Client: My target is a bacterial CRM domain-containing protein: MKQLKGSERTYLRGLAHHLKPVVIVGEQGITDKLIQATNEALDLHELIKVKFNSFKEQKKALAQEIEERTQSEMVGMIGHIAMFYRQQPDPKKRSIQLPKRSQEEAA

The starting design is an 83-residue minibinder: DKDRKIMIEYFKDIFDEVKDYYKRAKKAGDKRSARKFKKRKKQLKKSLKRFMNGKITVYEQYEELFAISDEILNAFEEFIAAQ

Modelled complex:
């Protein structure tokens, strides 16, 4: 899961540039409902932004919890927004294609 | 236009964060941490200036903000651990 190469991470961060956060971490923290919403967003979009409205000093630890509980990879954090990627296993449903040259780097 | 607005929002978010960390490091008497936060604040300003002057693209600015934000968080973790 954390097997993305630096070039792939940079590519994904660039794709996320225009996205709005679709998941907000509020005062309730990382709840089962938040994890469910995150899984649904990842299934639909593969690449999402999560915004921390609360727990700003703990955001790195909470992002790790999100990664573990959703089986996704954080590709970047900027300010209080974290970006998560999880590839759709069905190639026909994928919306994101990683660069072909990154295959050599990933191997 | 939307790209500029998004970048300015990110910049403001990171800048406010590092300003707070700088103030806290100064109050604690941790000169080393304060110098690290001041350095990152300068980096942020230089990065934005280059972007606004057309010297770097929106994507280059975006990646610089990621790198600087990560360095700020690493410095903050070191600061907290030293307390």
């Amino acid at each position: 899961m954390k097997q993305l190469k630096g070039s792939e991470r940079t590519y994904l961060r660039g794709l996320a540039h225009h996205l709005k956060p679709v998941v907000i971490v509020g005062e309730q923290g990382i709840t089962d409902k938040l994890i469910q919403a995150t899984n649904e967003a990842l299934d639909l979009h593969e690449l999402i932004k999560v915004k921390f409205n609360s727990f700003k000093e703990q955001k790195k630890a909470l992002a790790q919890e999100i990664e573990e509980r959703t089986q996704s990879e954080m590709v970047g954090m900027i300010g209080h927004i974290a970006m998560f990627y999880r590839q759709q296993p069905d190639p026909k449903k994928r919306s994101i294609q990683l660069p072909k040259r990154s295959q050599e780097e990933a191997a | 236009d939307k790209d500029r607005k998004i970048m300015i929002e990110y910049f403001k978010d990171i800048f406010d964060e590092v300003k707070d960390y700088y103030k806290r490091a100064k109050k604690a008497g941790d000169k080393r941490s304060a110098r690290k936060f001041k350095k990152r604040k300068k980096q942020l300003k230089k990065s934005l200036k280059r972007f606004m002057n057309g010297k770097i693209t929106v994507y280059e600015q975006y990646e610089e903000l990621f790198a600087i934000s990560d360095e700020i968080l690493n410095a903050f973790e070191e600061f907290i651990a030293a307390q």

How does it sit?

Consultant: All structures and outcomes here are computed predictions, untested by experiment. The binder uses helices 1 and 3. Its Y10, I14, Y62, L65 and F66 gather around I78, on a target strand. Salt bridges flank this patch: binder E17 to target K59, binder R24 to target E57, binder E63 to target R13, and binder E77 to target K60. This design is our reference until a mutant outranks it.

Client: What does E17Q/F76M do to the binder?

Consultant: It ranks lower. Q17 hydrogen-bonds to target K59, H80 and the G79 backbone, but cannot keep glutamate's salt bridge. M76 loses phenylalanine's contact with target E57. Either loss could be responsible.

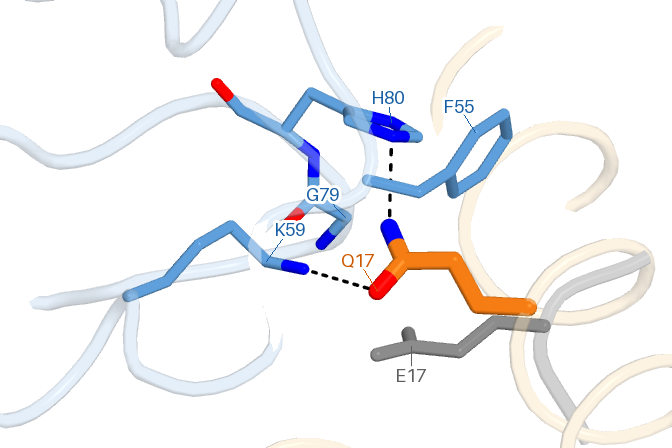
E17Q beside target F55, K59, G79 and H80, with the old side chain gray, the new one orange and target residues blue. Here and below, any dashes link polar atoms that lie close in one sampled model; a bond that most other predictions lack is treated as absent in the text.

Client: And F76I/E77K, on helix 3?

Consultant: This mutant underperforms in silico. I76 lets go of target E57, and K77 loses the salt bridge and packing with target K60. Putting one lysine near another is a plausible cause, though the two replacements are not separated.

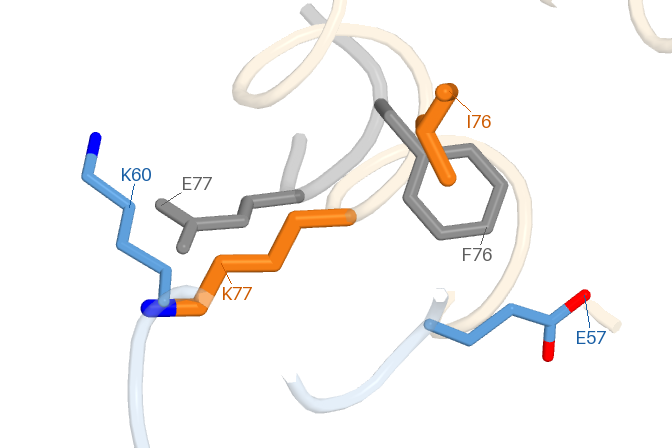
F76I/E77K with target E57 and K60.

Client: How about D13Q/E17D, on helix 1?

Consultant: The pair is predicted to be neutral. Q13 retains a hydrogen bond to the backbone of target H80, and the shorter D17 still pairs with target K59. Keeping the charge at 17 may matter more than keeping the length.

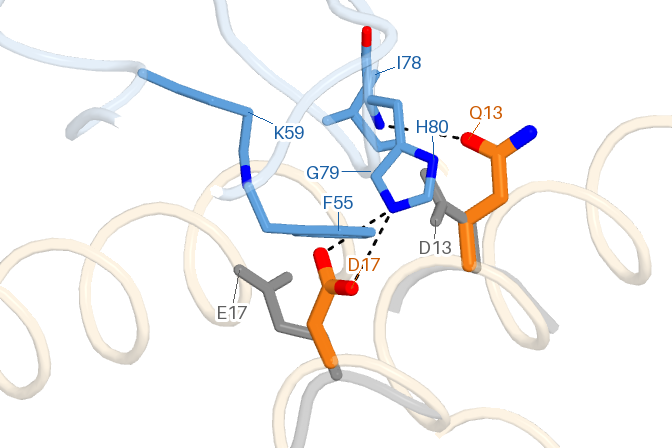
D13Q/E17D among target F55, K59, I78, G79 and H80.

Client: What happens with Q61T/F66I?

Consultant: It ranks level with the reference. Neither residue at 61 engages the target steadily. F66 lies against target R13, G76, M77, I78 and M83, whereas I66 reaches only R13 and M83 of that patch. A smaller hydrophobic side chain apparently suffices.

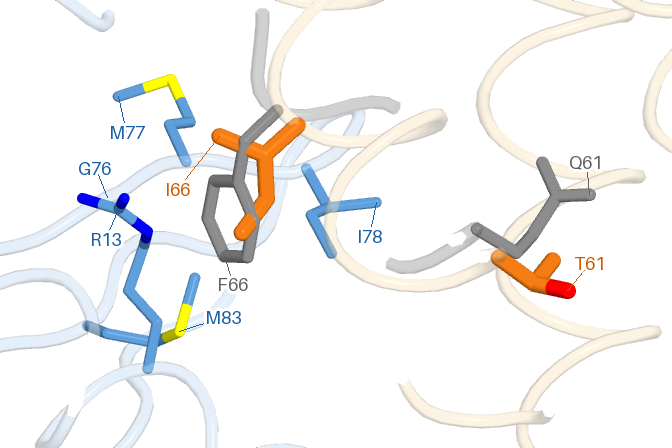
Q61T/F66I with target R13, G76, M77, I78 and M83.

Client: And E17R/L65Y?

Consultant: It ranks far lower, and its placement is too uncertain to read contacts. Arginine puts a positive charge where E17 pairs with target K59, which suggests repulsion. Tyrosine could also crowd target I78, where L65 rests.

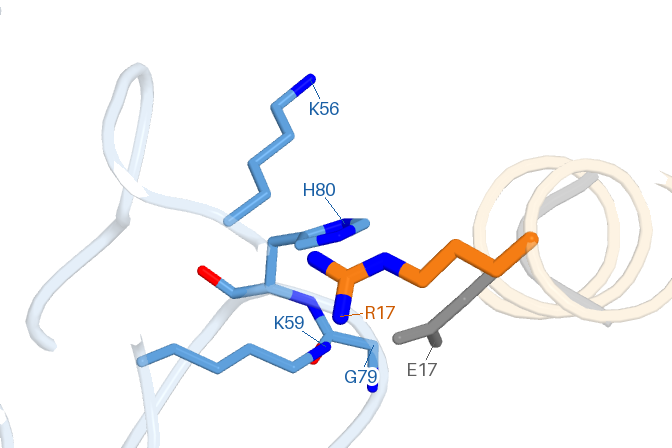
E17R overlaid on the reference pose, near target K56, K59, G79 and H80.

Client: What about R24K alone?

Consultant: The ranking is essentially unchanged. Lysine preserves arginine's salt bridge from helix 1 to target E57, so either positive side chain seems to serve.

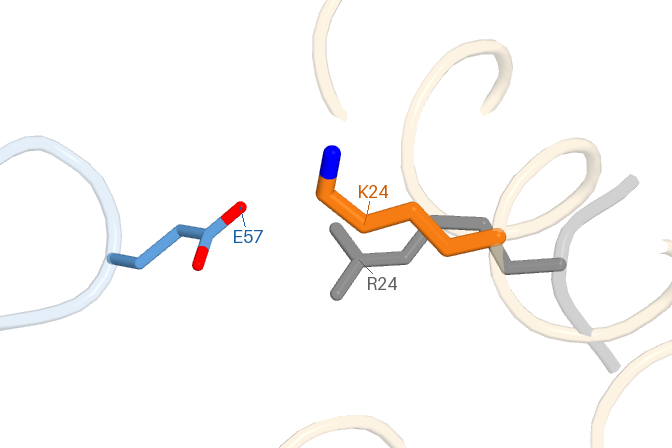
R24K beside target E57.

Client: How does D13K/F66W fare?

Consultant: It is predicted to be strongly deleterious, with no dependable binding arrangement. Tryptophan may be too bulky for the patch F66 covers, or lysine may upset the hydrogen bonds that D13 makes to target H80. The blame cannot be assigned to one.

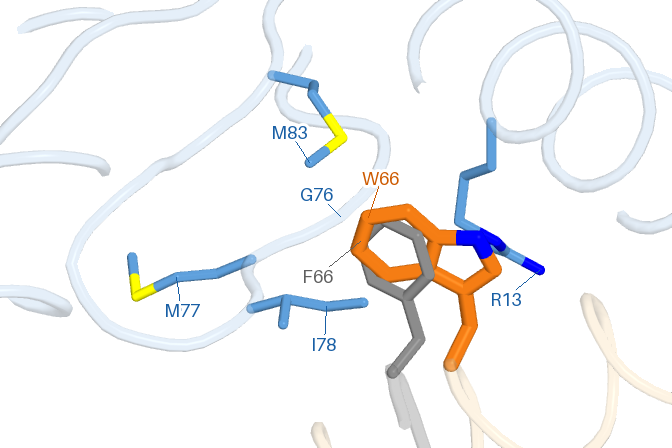
F66W with target R13, G76, M77, I78 and M83.

Client: And Y59L, on helix 3?

Consultant: This replacement is predicted to be neutral. Tyrosine leans on G14 and H17 of a target helix, and leucine keeps only the latter contact. Binder D3 also loses its hydrogen bond to target H17, yet the ring appears dispensable.

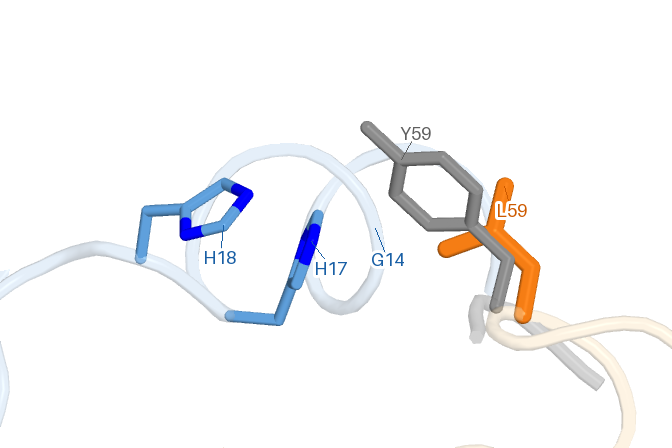
Y59L near target G14, H17 and H18.

Client: What if two acids are shortened, as in E17D/E77D?

Consultant: The mutant ranks about the same. Both salt bridges survive, to target K59 and K60 respectively. Those long, flexible lysines can presumably adjust to shorter partners.

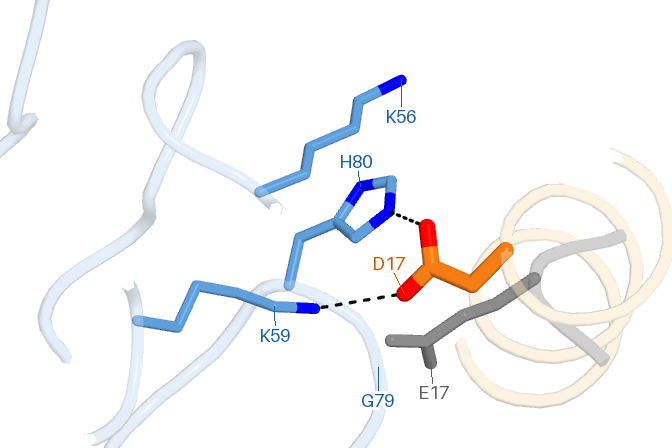
E17D with target K56, K59, G79 and H80.

Client: What comes of E17R/N74M?

Consultant: It underperforms badly in silico and cannot be placed reliably. Methionine cannot reproduce the hydrogen bond from N74 to target K60, and arginine again replaces the acid facing target K59. Both mutants containing E17R fall sharply, which casts suspicion on the charge reversal without isolating it.

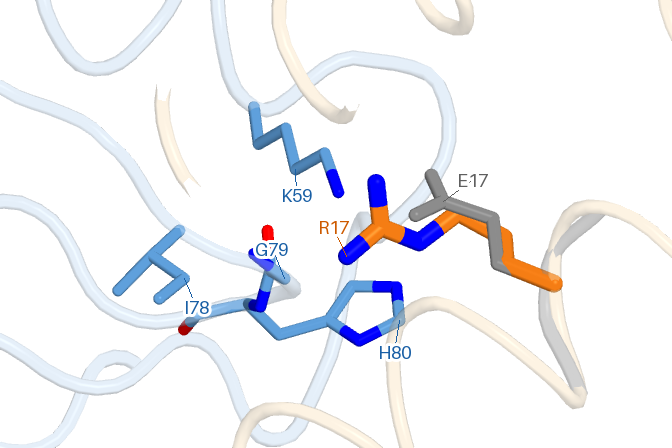
E17R superimposed on the reference pose, with target K59, I78, G79 and H80.

Client: And E63R/F66Q?

Consultant: That ranks lower. E63 touches target T10 and pairs with target R13, while R63 holds neither. Q66 still meets target R13 and I78, but brings a polar amide to a largely hydrophobic patch. Either change could contribute.

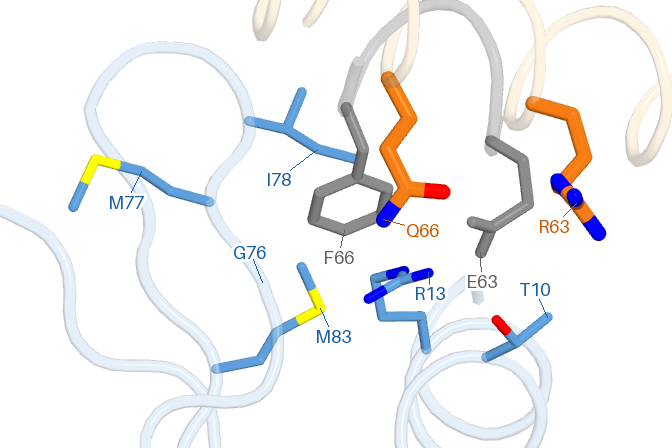
E63R/F66Q with target T10, R13, G76, M77, I78 and M83.

Client: How does S69N compare?

Consultant: It ranks far higher and becomes the reference. On helix 3, serine hydrogen-bonds to the backbone of target G79; asparagine bonds to that of target M77 instead. Its longer amide side chain may meet the strand with better geometry. Still, binder D13 loses its hydrogen bonds to target H80, and the contacts alone do not explain so large a gain.

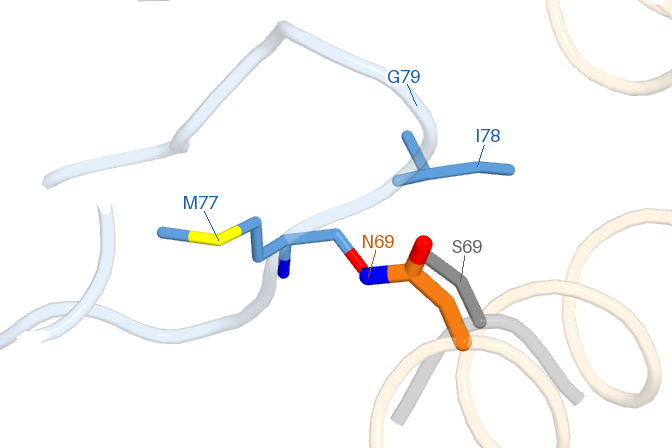
S69N beside target M77, I78 and G79.

Client: With N69 in place, what does I14Y/E77D do?

Consultant: It is predicted to be strongly deleterious, leaving the binder's position unresolved. In the reference, I14 sits against target G79, where a tyrosine ring may not fit. E77D is tolerated alongside E17D, so I14Y is the likelier cause, although the background now differs.

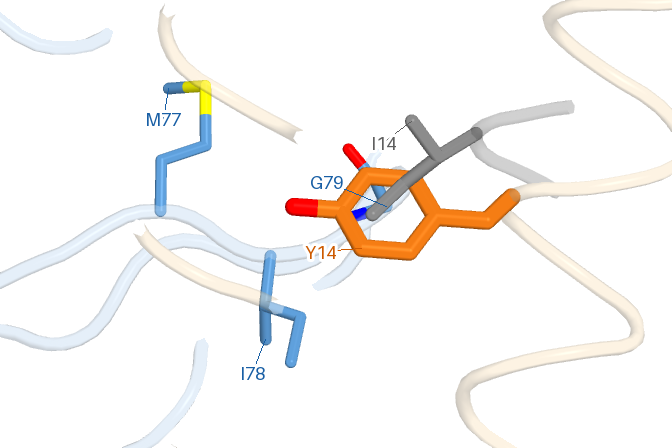
I14Y with target M77, I78 and G79.

Client: And I6E/F66I?

Consultant: This mutant outperforms the reference in silico, and both replacements carry forward. On helix 1, I6 only grazes target H17, while E6 also brushes target K49, a potentially favorable charge. I66 keeps to target R13 and I78, giving up the rest of phenylalanine's patch. Binder N69 now touches target I78 and moves its backbone hydrogen bond to target G79. Since Q61T/F66I is neutral, the gain might come from E6 or from I66 suiting N69.

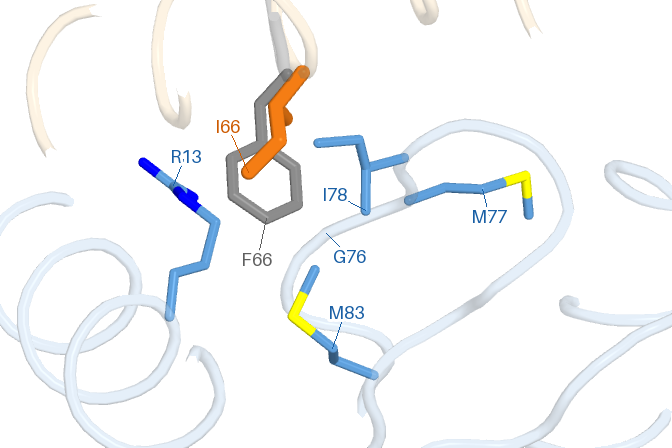
F66I among target R13, G76, M77, I78 and M83.

Client: What about Y10H?

Consultant: It ranks about level and is not kept. Histidine rests on target I78 as tyrosine does, so either ring seems adequate at this helix 1 position.

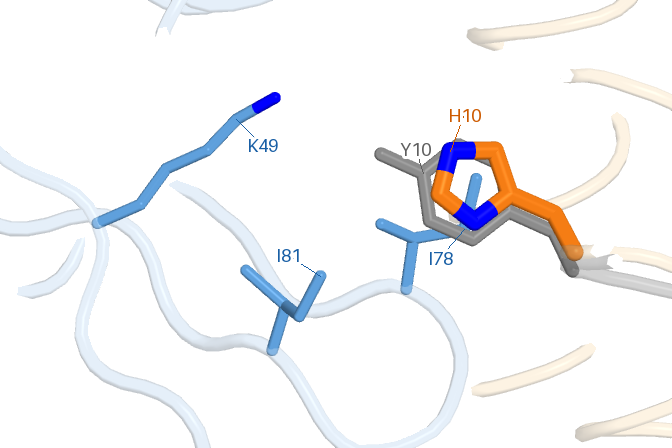
Y10H near target K49, I78 and I81.

Client: And Y10H/Y62Q?

Consultant: The pair ranks higher and becomes the reference. H10 stays on target I78. Q62 gives up tyrosine's packing against target R13, I78 and M83, but keeps the hydrogen bond to the target R13 backbone and adds one to target H17. Binder E6 now forms a salt bridge with target K49, and binder D3 and Y59 engage target H17. Because Y10H alone is neutral, Y62Q probably drives the gain, perhaps with help from H10.

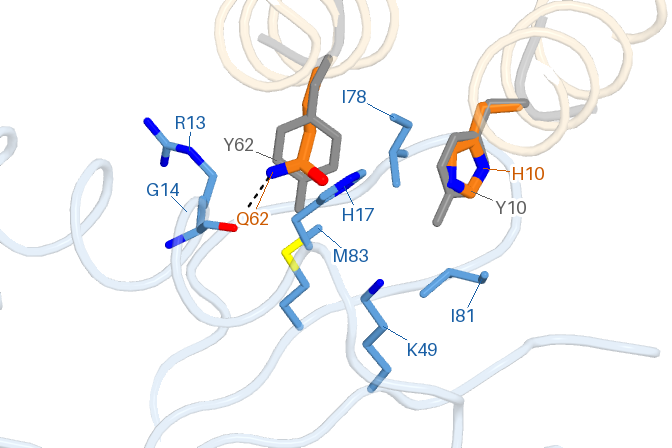
Y10H/Y62Q with target R13, G14, H17, K49, I78, I81 and M83.

Client: Which design is best overall?

Consultant: The one carrying I6E/Y10H/Y62Q/F66I/S69N, which ranks far higher than the start: DKDRKEMIEHFKDIFDEVKDYYKRAKKAGDKRSARKFKKRKKQLKKSLKRFMNGKITVYEQQEELIAINDEILNAFEEFIAAQ

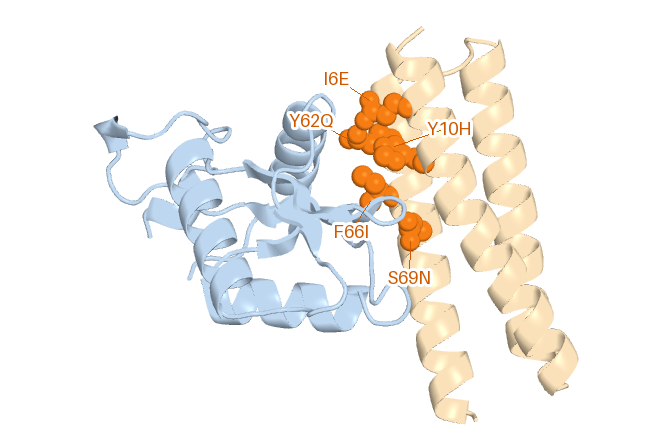
The final complex, with the target pale blue, the binder pale orange and side chains that differ from the start as orange spheres.

Client: So what does this target want from a binder?

Consultant: The predictions favor moderately sized side chains around target I78 and G79: a ring at binder position 10, and hydrophobic I14, L65 and I66. They also favor amides that reach the target backbone. N69 has the clearest support, and Q62 additionally bonds to target H17.

Around that center, they favor complementary charges: acids at binder positions 6, 17, 63 and 77, facing target K49, K59, R13 and K60 respectively, and arginine or lysine at 24, facing target E57. In the starting design, aspartates serve at 17 and 77, as does leucine at 59.

They disfavor positive residues at binder positions 13, 17, 63 and 77, larger aromatics at 14, 65 and 66, and glutamine at 17 or 66. Each of these warnings comes from paired replacements, so it remains an inference about the individual position.